Point mutations in a minibinder against the DNA-binding protein YbaB

A tyrosine in a loop of the target, the DNA-binding protein YbaB from Saccharopolyspora, is the one aromatic residue in the site studied here. Beside it runs a strand with an exposed backbone edge, followed by a helix with a hydrophobic face. The starting design, a minibinder of 94 residues, lays its long first helix over the tyrosine and the hydrophobic face, and pairs a short strand with the target's strand.

Target sequence: MSKQSSERIAEELAQAQDRYKRAVQQAEELREKQVVVDLESDLGQLVLTAYGELVAVRLNTEELRYANGRSLAEAIKRALEQGEEQARQLREPEEPKGWI

Starting design: NNLGELGFHEAMAAEAFKRGKKYSELFLKLIEEHGDKLRGFGDASIPMAPFDEFDDKELEELAKQMAEVIKNEDPKALKALLKRIEEEAAKKAQ

Here is the predicted structure of the unmutated complex.
Amino acid sequence: MSKQSSERIAEELAQAQDRYKRAVQQAEELREKQVVVDLESDLGQLVLTAYGELVAVRLNTEELRYANGRSLAEAIKRALEQGEEQARQLREPEEPKGWI
Amino acid sequence: NNLGELGFHEAMAAEAFKRGKKYSELFLKLIEEHGDKLRGFGDASIPMAPFDEFDDKELEELAKQMAEVIKNEDPKALKALLKRIEEEAAKKAQ
């Protein structure tokens, strides 16, 4: 193997290692970020990770005077959908996604 | 290699979504069936991260225990149950 071929392989390996390190660092930074989504009618909040994992459910149970279990569950489901979309947006790079 | 970085984050998201969907579905069912009884519990914050340490069978049992506490309208029992769940999850993580 020539010195030029060996040097090119070493550079490609270093670049791959740098990309991996950046991805890991980004993941660590994202792990600290949270998404907070308000429930309808001041029923509470959901807290999710940047990966859409539900971290906590906060309920304002005094506001349940006009809600039933089905309505509360539907409100939570809608808020989960909103929170998962917001989490996805946090994971998106600042630049356009593309490889052309 | 932006696709490599995006693939890593999408894999992390897919795994988190699978875990979150599992206990979120159980929680939603519990709320649908018994949520109206929470009216007298005061404000509550239910930590969900401890449930990551439990398998499906354990989660079903915990959901039954939570359902009983909510049906009995016992906020002190709910708080004690959540504390026990948190302690048990911590033991599993060791």

All structures and binding effects described here are predicted by computation, and none is measured in a laboratory. Each mutant carries one binder mutation and is compared with the baseline, the best design up to that point.

1. S45T adds a methyl group to a serine in the binder's strand that only grazes target V57 and R58. With S45T, the binder is predicted to bind the target more tightly. The threonine packs against target R58. This added contact may explain the gain, as may the general preference of beta-branched residues for strands. S45T is carried forward in the baseline.

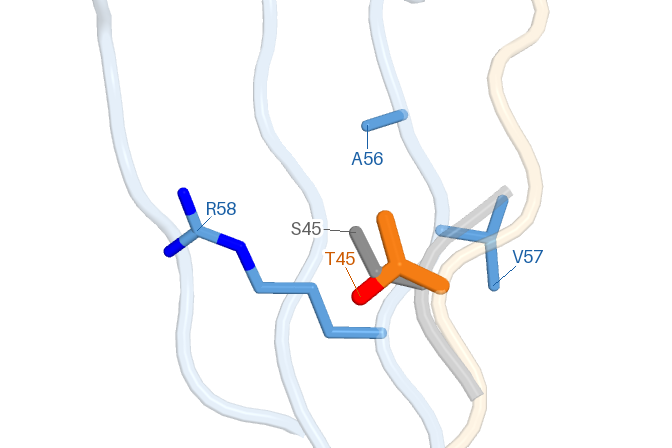
Binder mutation S45T beside target A56, V57 and R58, with the old side chain in gray, the new one in orange and target residues in blue. Dashes in these pictures mark polar contacts in a single prediction; the text counts only contacts that most of the models share.

2. L28F puts an aromatic ring in the binder's first helix, where the leucine rests against target A73, I76 and K77. The predicted effect of L28F is that binding gets weaker. The phenylalanine keeps I76 and K77 and reaches L80, but loses A73. The flat, larger ring probably fits this stretch of target helix less well than the branched leucine does. The baseline keeps L28.

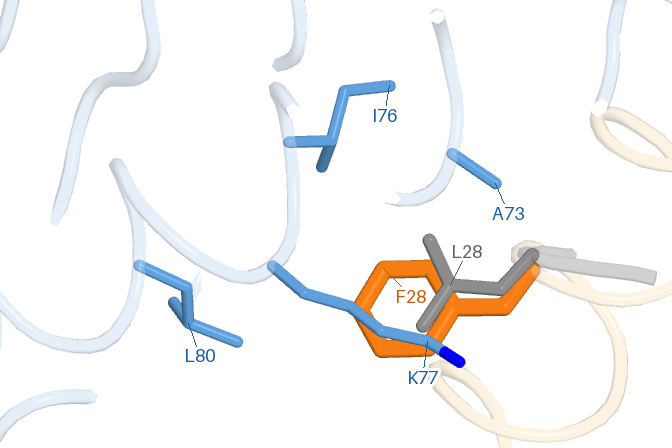
Binder mutation L28F with target A73, I76, K77 and L80.

3. F41I replaces a binder loop phenylalanine that lightly brushes target T61. With F41I in place, the modelled target is engaged about as well as by the baseline. The isoleucine has no lasting contact with the target, while nearby binder D43 comes to lie against target N60. The ring seems to contribute little to the interface, and the mutation is not retained.

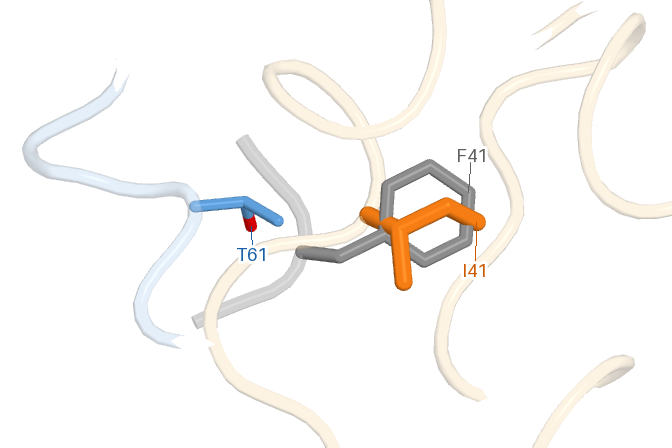
Binder mutation F41I near target T61.

4. D36K reverses the charge of a first-helix aspartate in marginal contact with target N68 and G69. Engineered into the baseline, the D36K mutation is predicted to loosen binding greatly. The mutant cannot be placed on the target with confidence, so its contacts are unknown. One possibility is that a positive charge is unwelcome near the target segment carrying R65 and R70, but the aspartate's faint contacts do not explain so large a loss. D36 stays.

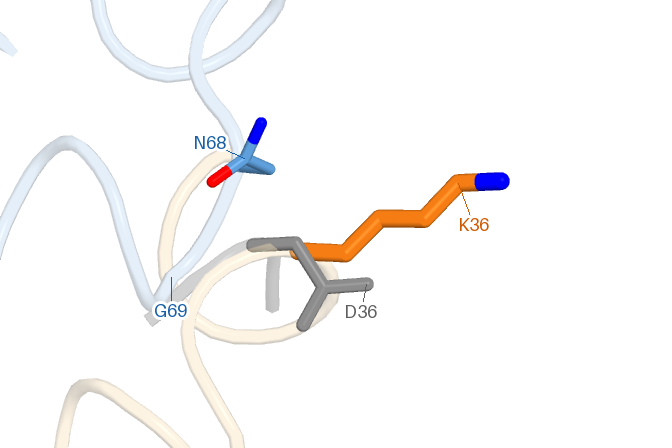
Binder mutation D36K with target N68 and G69.

5. F8L exchanges a first-helix phenylalanine, which lies against target A27, for a smaller aliphatic residue. With F8L, the binder appears in the prediction to bind about as tightly as before. The leucine meets target V24 instead. Elsewhere, binder Y23 gains a hydrogen bond to target E53, and binder A16 loses its packing against that residue. One small hydrophobic contact seems to substitute for another, and the baseline is unchanged.

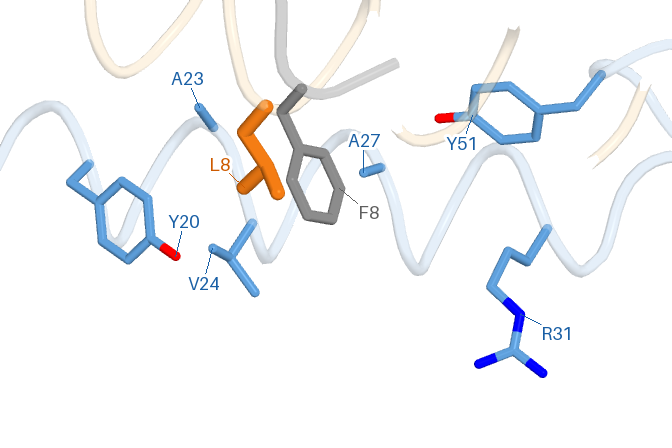
Binder mutation F8L among target residues including A23, V24, A27 and Y51.

6. G42W places a tryptophan at a binder loop glycine whose backbone forms a hydrogen bond with target T61. The expected effect of G42W is that binding gets much weaker. No reliable arrangement of the complex emerges. Glycine permits tight turns and a close backbone approach, so the bulky indole may distort the loop leading into the binder's strand or collide with the target. The glycine is kept.

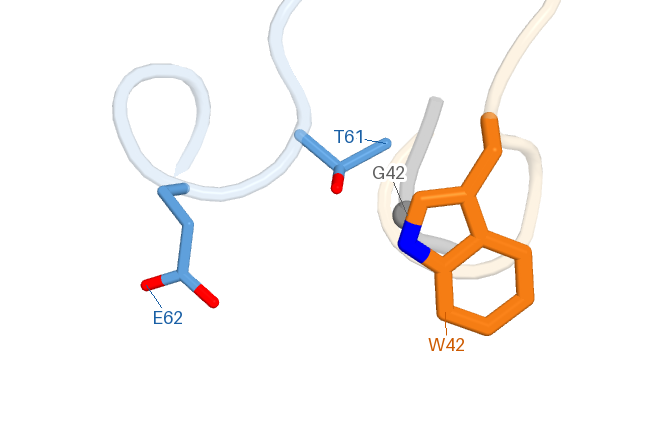
Binder mutation G42W beside target T61 and E62.

7. N1E puts an acid at the binder's first position, where the asparagine just reaches target R19. With N1E in place, the target is predicted to be engaged less well than by the baseline. The glutamate forms neither a salt bridge with that arginine nor any other persistent target contact. So small a change in contacts leaves the result unexplained, and the mutation is dropped.

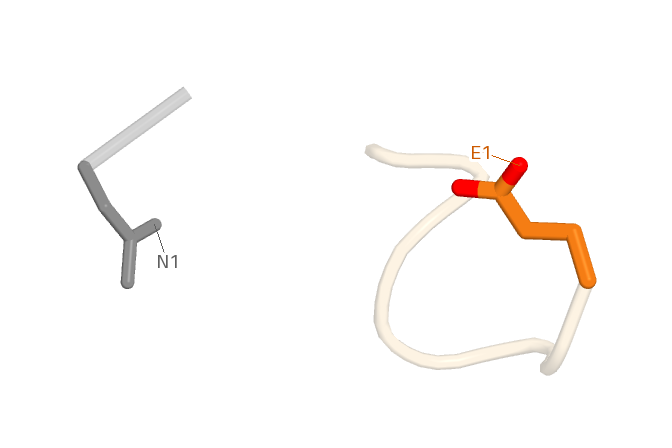
Binder mutation N1E, with the old binder laid onto the new pose and no target residue close enough to be drawn.

8. A13I enlarges a first-helix alanine that sits against target R91 in the baseline. Introducing A13I sharply loosens the computed binding. The isoleucine touches target Y51 as well as R91. Farther along the helix, binder F27 picks up target I76 and binder L28 picks up target L80, while binder E32 loses its packing against target R70. These distant changes suggest that the extra bulk shifts the whole helix, so added contacts need not mean a better fit. The baseline keeps A13.

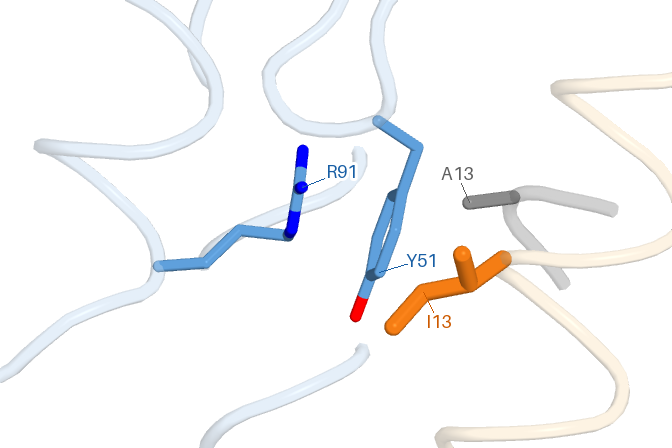
Binder mutation A13I with target Y51 and R91.

9. E5M swaps a first-helix glutamate lying against target A23 for an uncharged side chain of similar length. With E5M, the binder is expected to bind the target about as tightly as the baseline does. The methionine makes the same contact with A23, which suggests that the charge matters little here. The mutation is not carried forward.

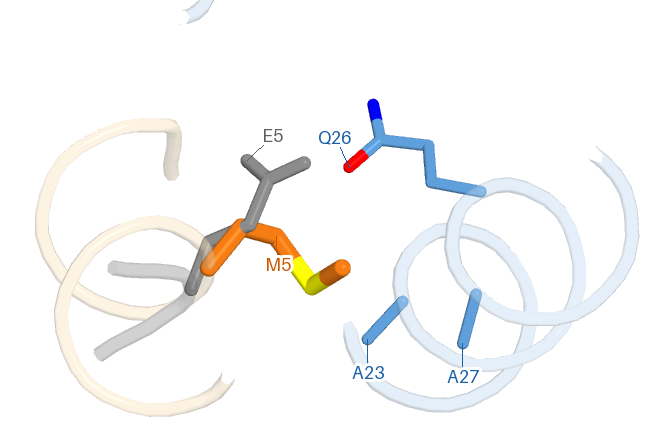
Binder mutation E5M near target A23, Q26 and A27.

10. I46V shortens a binder strand residue whose backbone is hydrogen bonded to that of target V57. The modelled effect of I46V is that binding gets weaker. The valine retains the backbone pairing, so the contacts do not account for the loss. The extra carbon of isoleucine may help fill space beside the paired strands or within the binder. I46 stays.

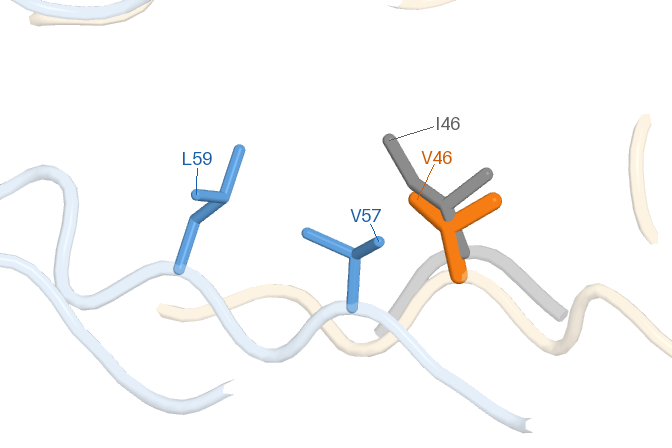
Binder mutation I46V with target V57 and L59.

11. D52S replaces an aspartate in the binder's second helix that lies close to another acid, target E53. With D52S in place, the target is predicted to be engaged better than by the baseline. The serine only skims E53. Binder Y23 gains a hydrogen bond to E53 and binder A49 pairs its backbone with that of target V55, while binder A16 loses its packing against E53. Relief of charge repulsion is the likeliest cause, since the same Y23 bond appears with F8L and brings no net gain there. The baseline becomes S45T+D52S.

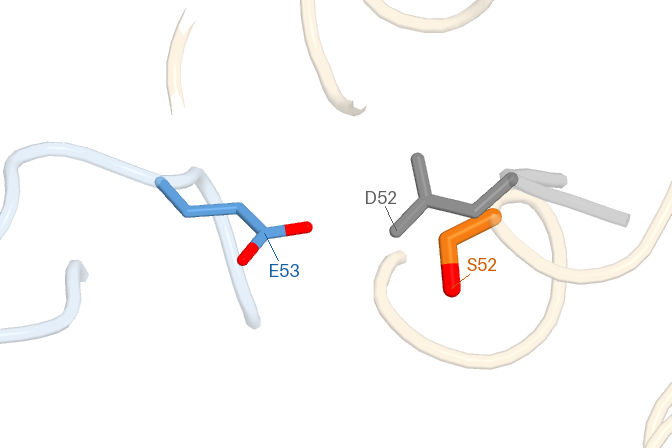
Binder mutation D52S beside target E53.

12. I31Y introduces a tyrosine where a first-helix isoleucine nestles among target L72, A73 and I76. Engineered into the baseline, the I31Y mutation is expected to loosen binding severely. The prediction yields no trustworthy placement of the binder. This hydrophobic patch probably lacks room for a long, rigid ring and a partner for its hydroxyl group. The isoleucine is retained.

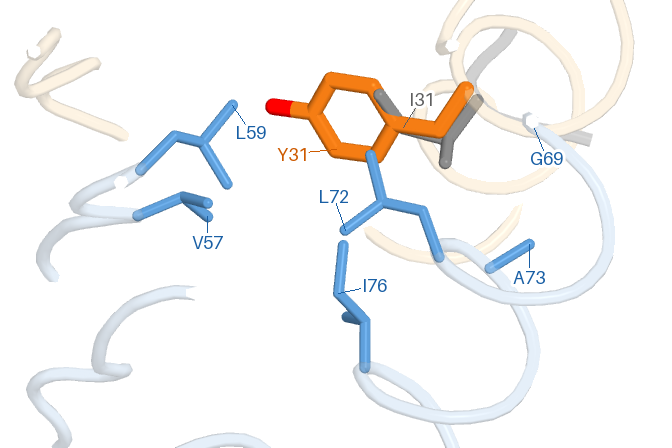
Binder mutation I31Y among target V57, L59, G69, L72, A73 and I76.

13. A16E puts an acid at a first-helix alanine that rests on target Y51. With A16E, the modelled binder holds the target about as tightly as before. The glutamate forms a hydrogen bond with target T49 and packs against Y51 and E53, but also brings its negative charge near E53. Binder E10 gains a salt bridge with target R91, and binder M12 and F17 meet target A27 and E84, respectively. The repulsion plausibly offsets these gains, and the baseline is unchanged.

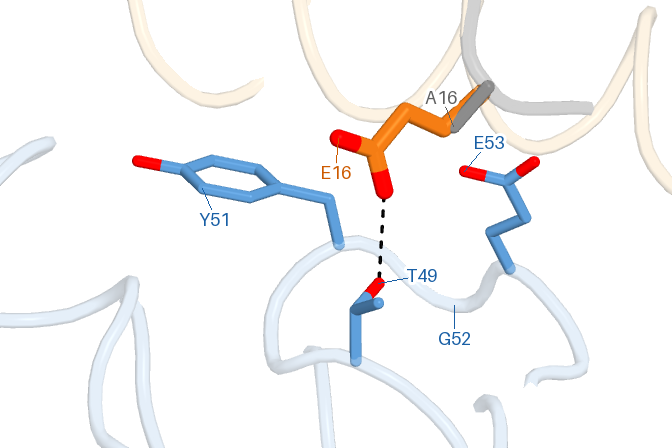
Binder mutation A16E with target T49, Y51, G52 and E53.

14. A44L lengthens a binder strand alanine that pairs, backbone to backbone, with target L59. The predicted effect of A44L is that binding gets stronger. The leucine keeps the pairing and also packs against L59. Binder R19 gains packing against target E53, binder R39 trades packing against target L64 for a backbone hydrogen bond to target T61, and the backbone bond between binder A49 and target V55 is lost. Burying hydrophobic surface beside the paired strands probably supplies the advantage. A44L joins the baseline.

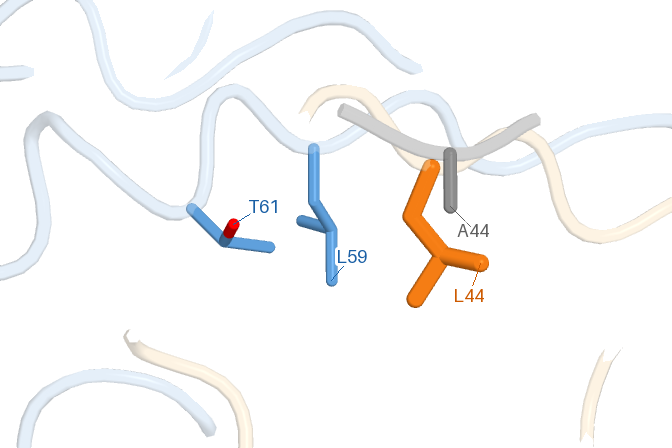
Binder mutation A44L beside target L59 and T61.

15. F17K places a lysine at a first-helix phenylalanine that has no stable target contact in the current baseline. With F17K in place, the computed engagement of the target roughly matches that of the baseline. The lysine also makes no lasting contact, although the backbone bond between binder A49 and target V55 returns. The position seems peripheral enough to accept either side chain, and the mutation is not kept.

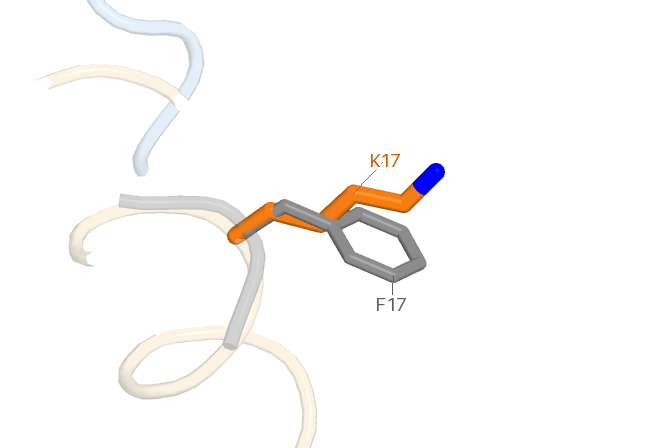
Binder mutation F17K, with no target residue near enough to be drawn.

16. E5P substitutes proline for the binder glutamate that now makes only glancing contact with target Q26. Built into the baseline, the E5P mutation roughly preserves predicted binding. The proline lightly touches target A23. Proline is often tolerated near the start of a helix, and this result, like that of E5M, suggests that little depends on this side chain. The baseline keeps E5.

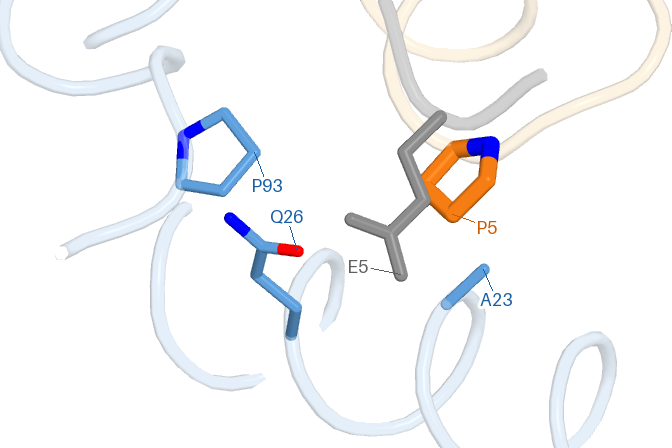
Binder mutation E5P near target A23, Q26 and P93.

The best design overall is S45T+D52S+A44L. It is predicted to bind far better than the starting design, and its interface is modelled with confidence.

Final design: NNLGELGFHEAMAAEAFKRGKKYSELFLKLIEEHGDKLRGFGDLTIPMAPFSEFDDKELEELAKQMAEVIKNEDPKALKALLKRIEEEAAKKAQ

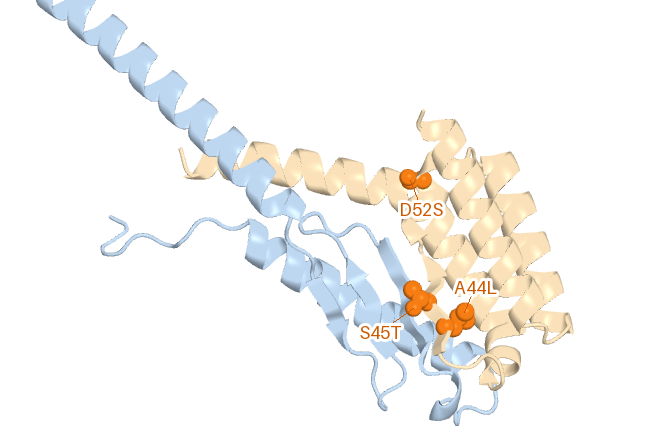
The whole final complex, with the target in pale blue, the binder in pale orange and the side chains changed by S45T+D52S+A44L as orange spheres.

The predictions favor a binder that pairs with the target's exposed strand and covers it with side chains. Binder L44, I46 and M48 make backbone hydrogen bonds with target L59, V57 and V55, respectively, and M48 also packs along target L54 to V57. Leucine is preferred to alanine at binder position 44, threonine to serine at 45, and isoleucine to valine at 46. In the preceding loop, glycine at 42 offers its backbone to target T61.

Along the binder's first helix, the predictions favor aliphatic L28 and I31 against the target patch around A73 and I76, a small residue at 13, and aspartate over lysine at 36. Binder H9, M12 and A16 surround target Y51, with H9 forming hydrogen bonds to Y51 and Q26. Binder R19 and Y23 supply a salt bridge and a hydrogen bond to target E53, and binder E32 forms a salt bridge with target R70. Of these last six binder positions, only 16 is tested by mutation.

Binder positions 5, 8, 16, 17 and 41 accept the substitutions tried with little predicted change. The predictions disfavor the aromatic replacements tried at 28, 31 and 42, added bulk at 13, a positive charge at 36 and glutamate at 1. At 52, next to target E53, they favor a small neutral side chain over an acid.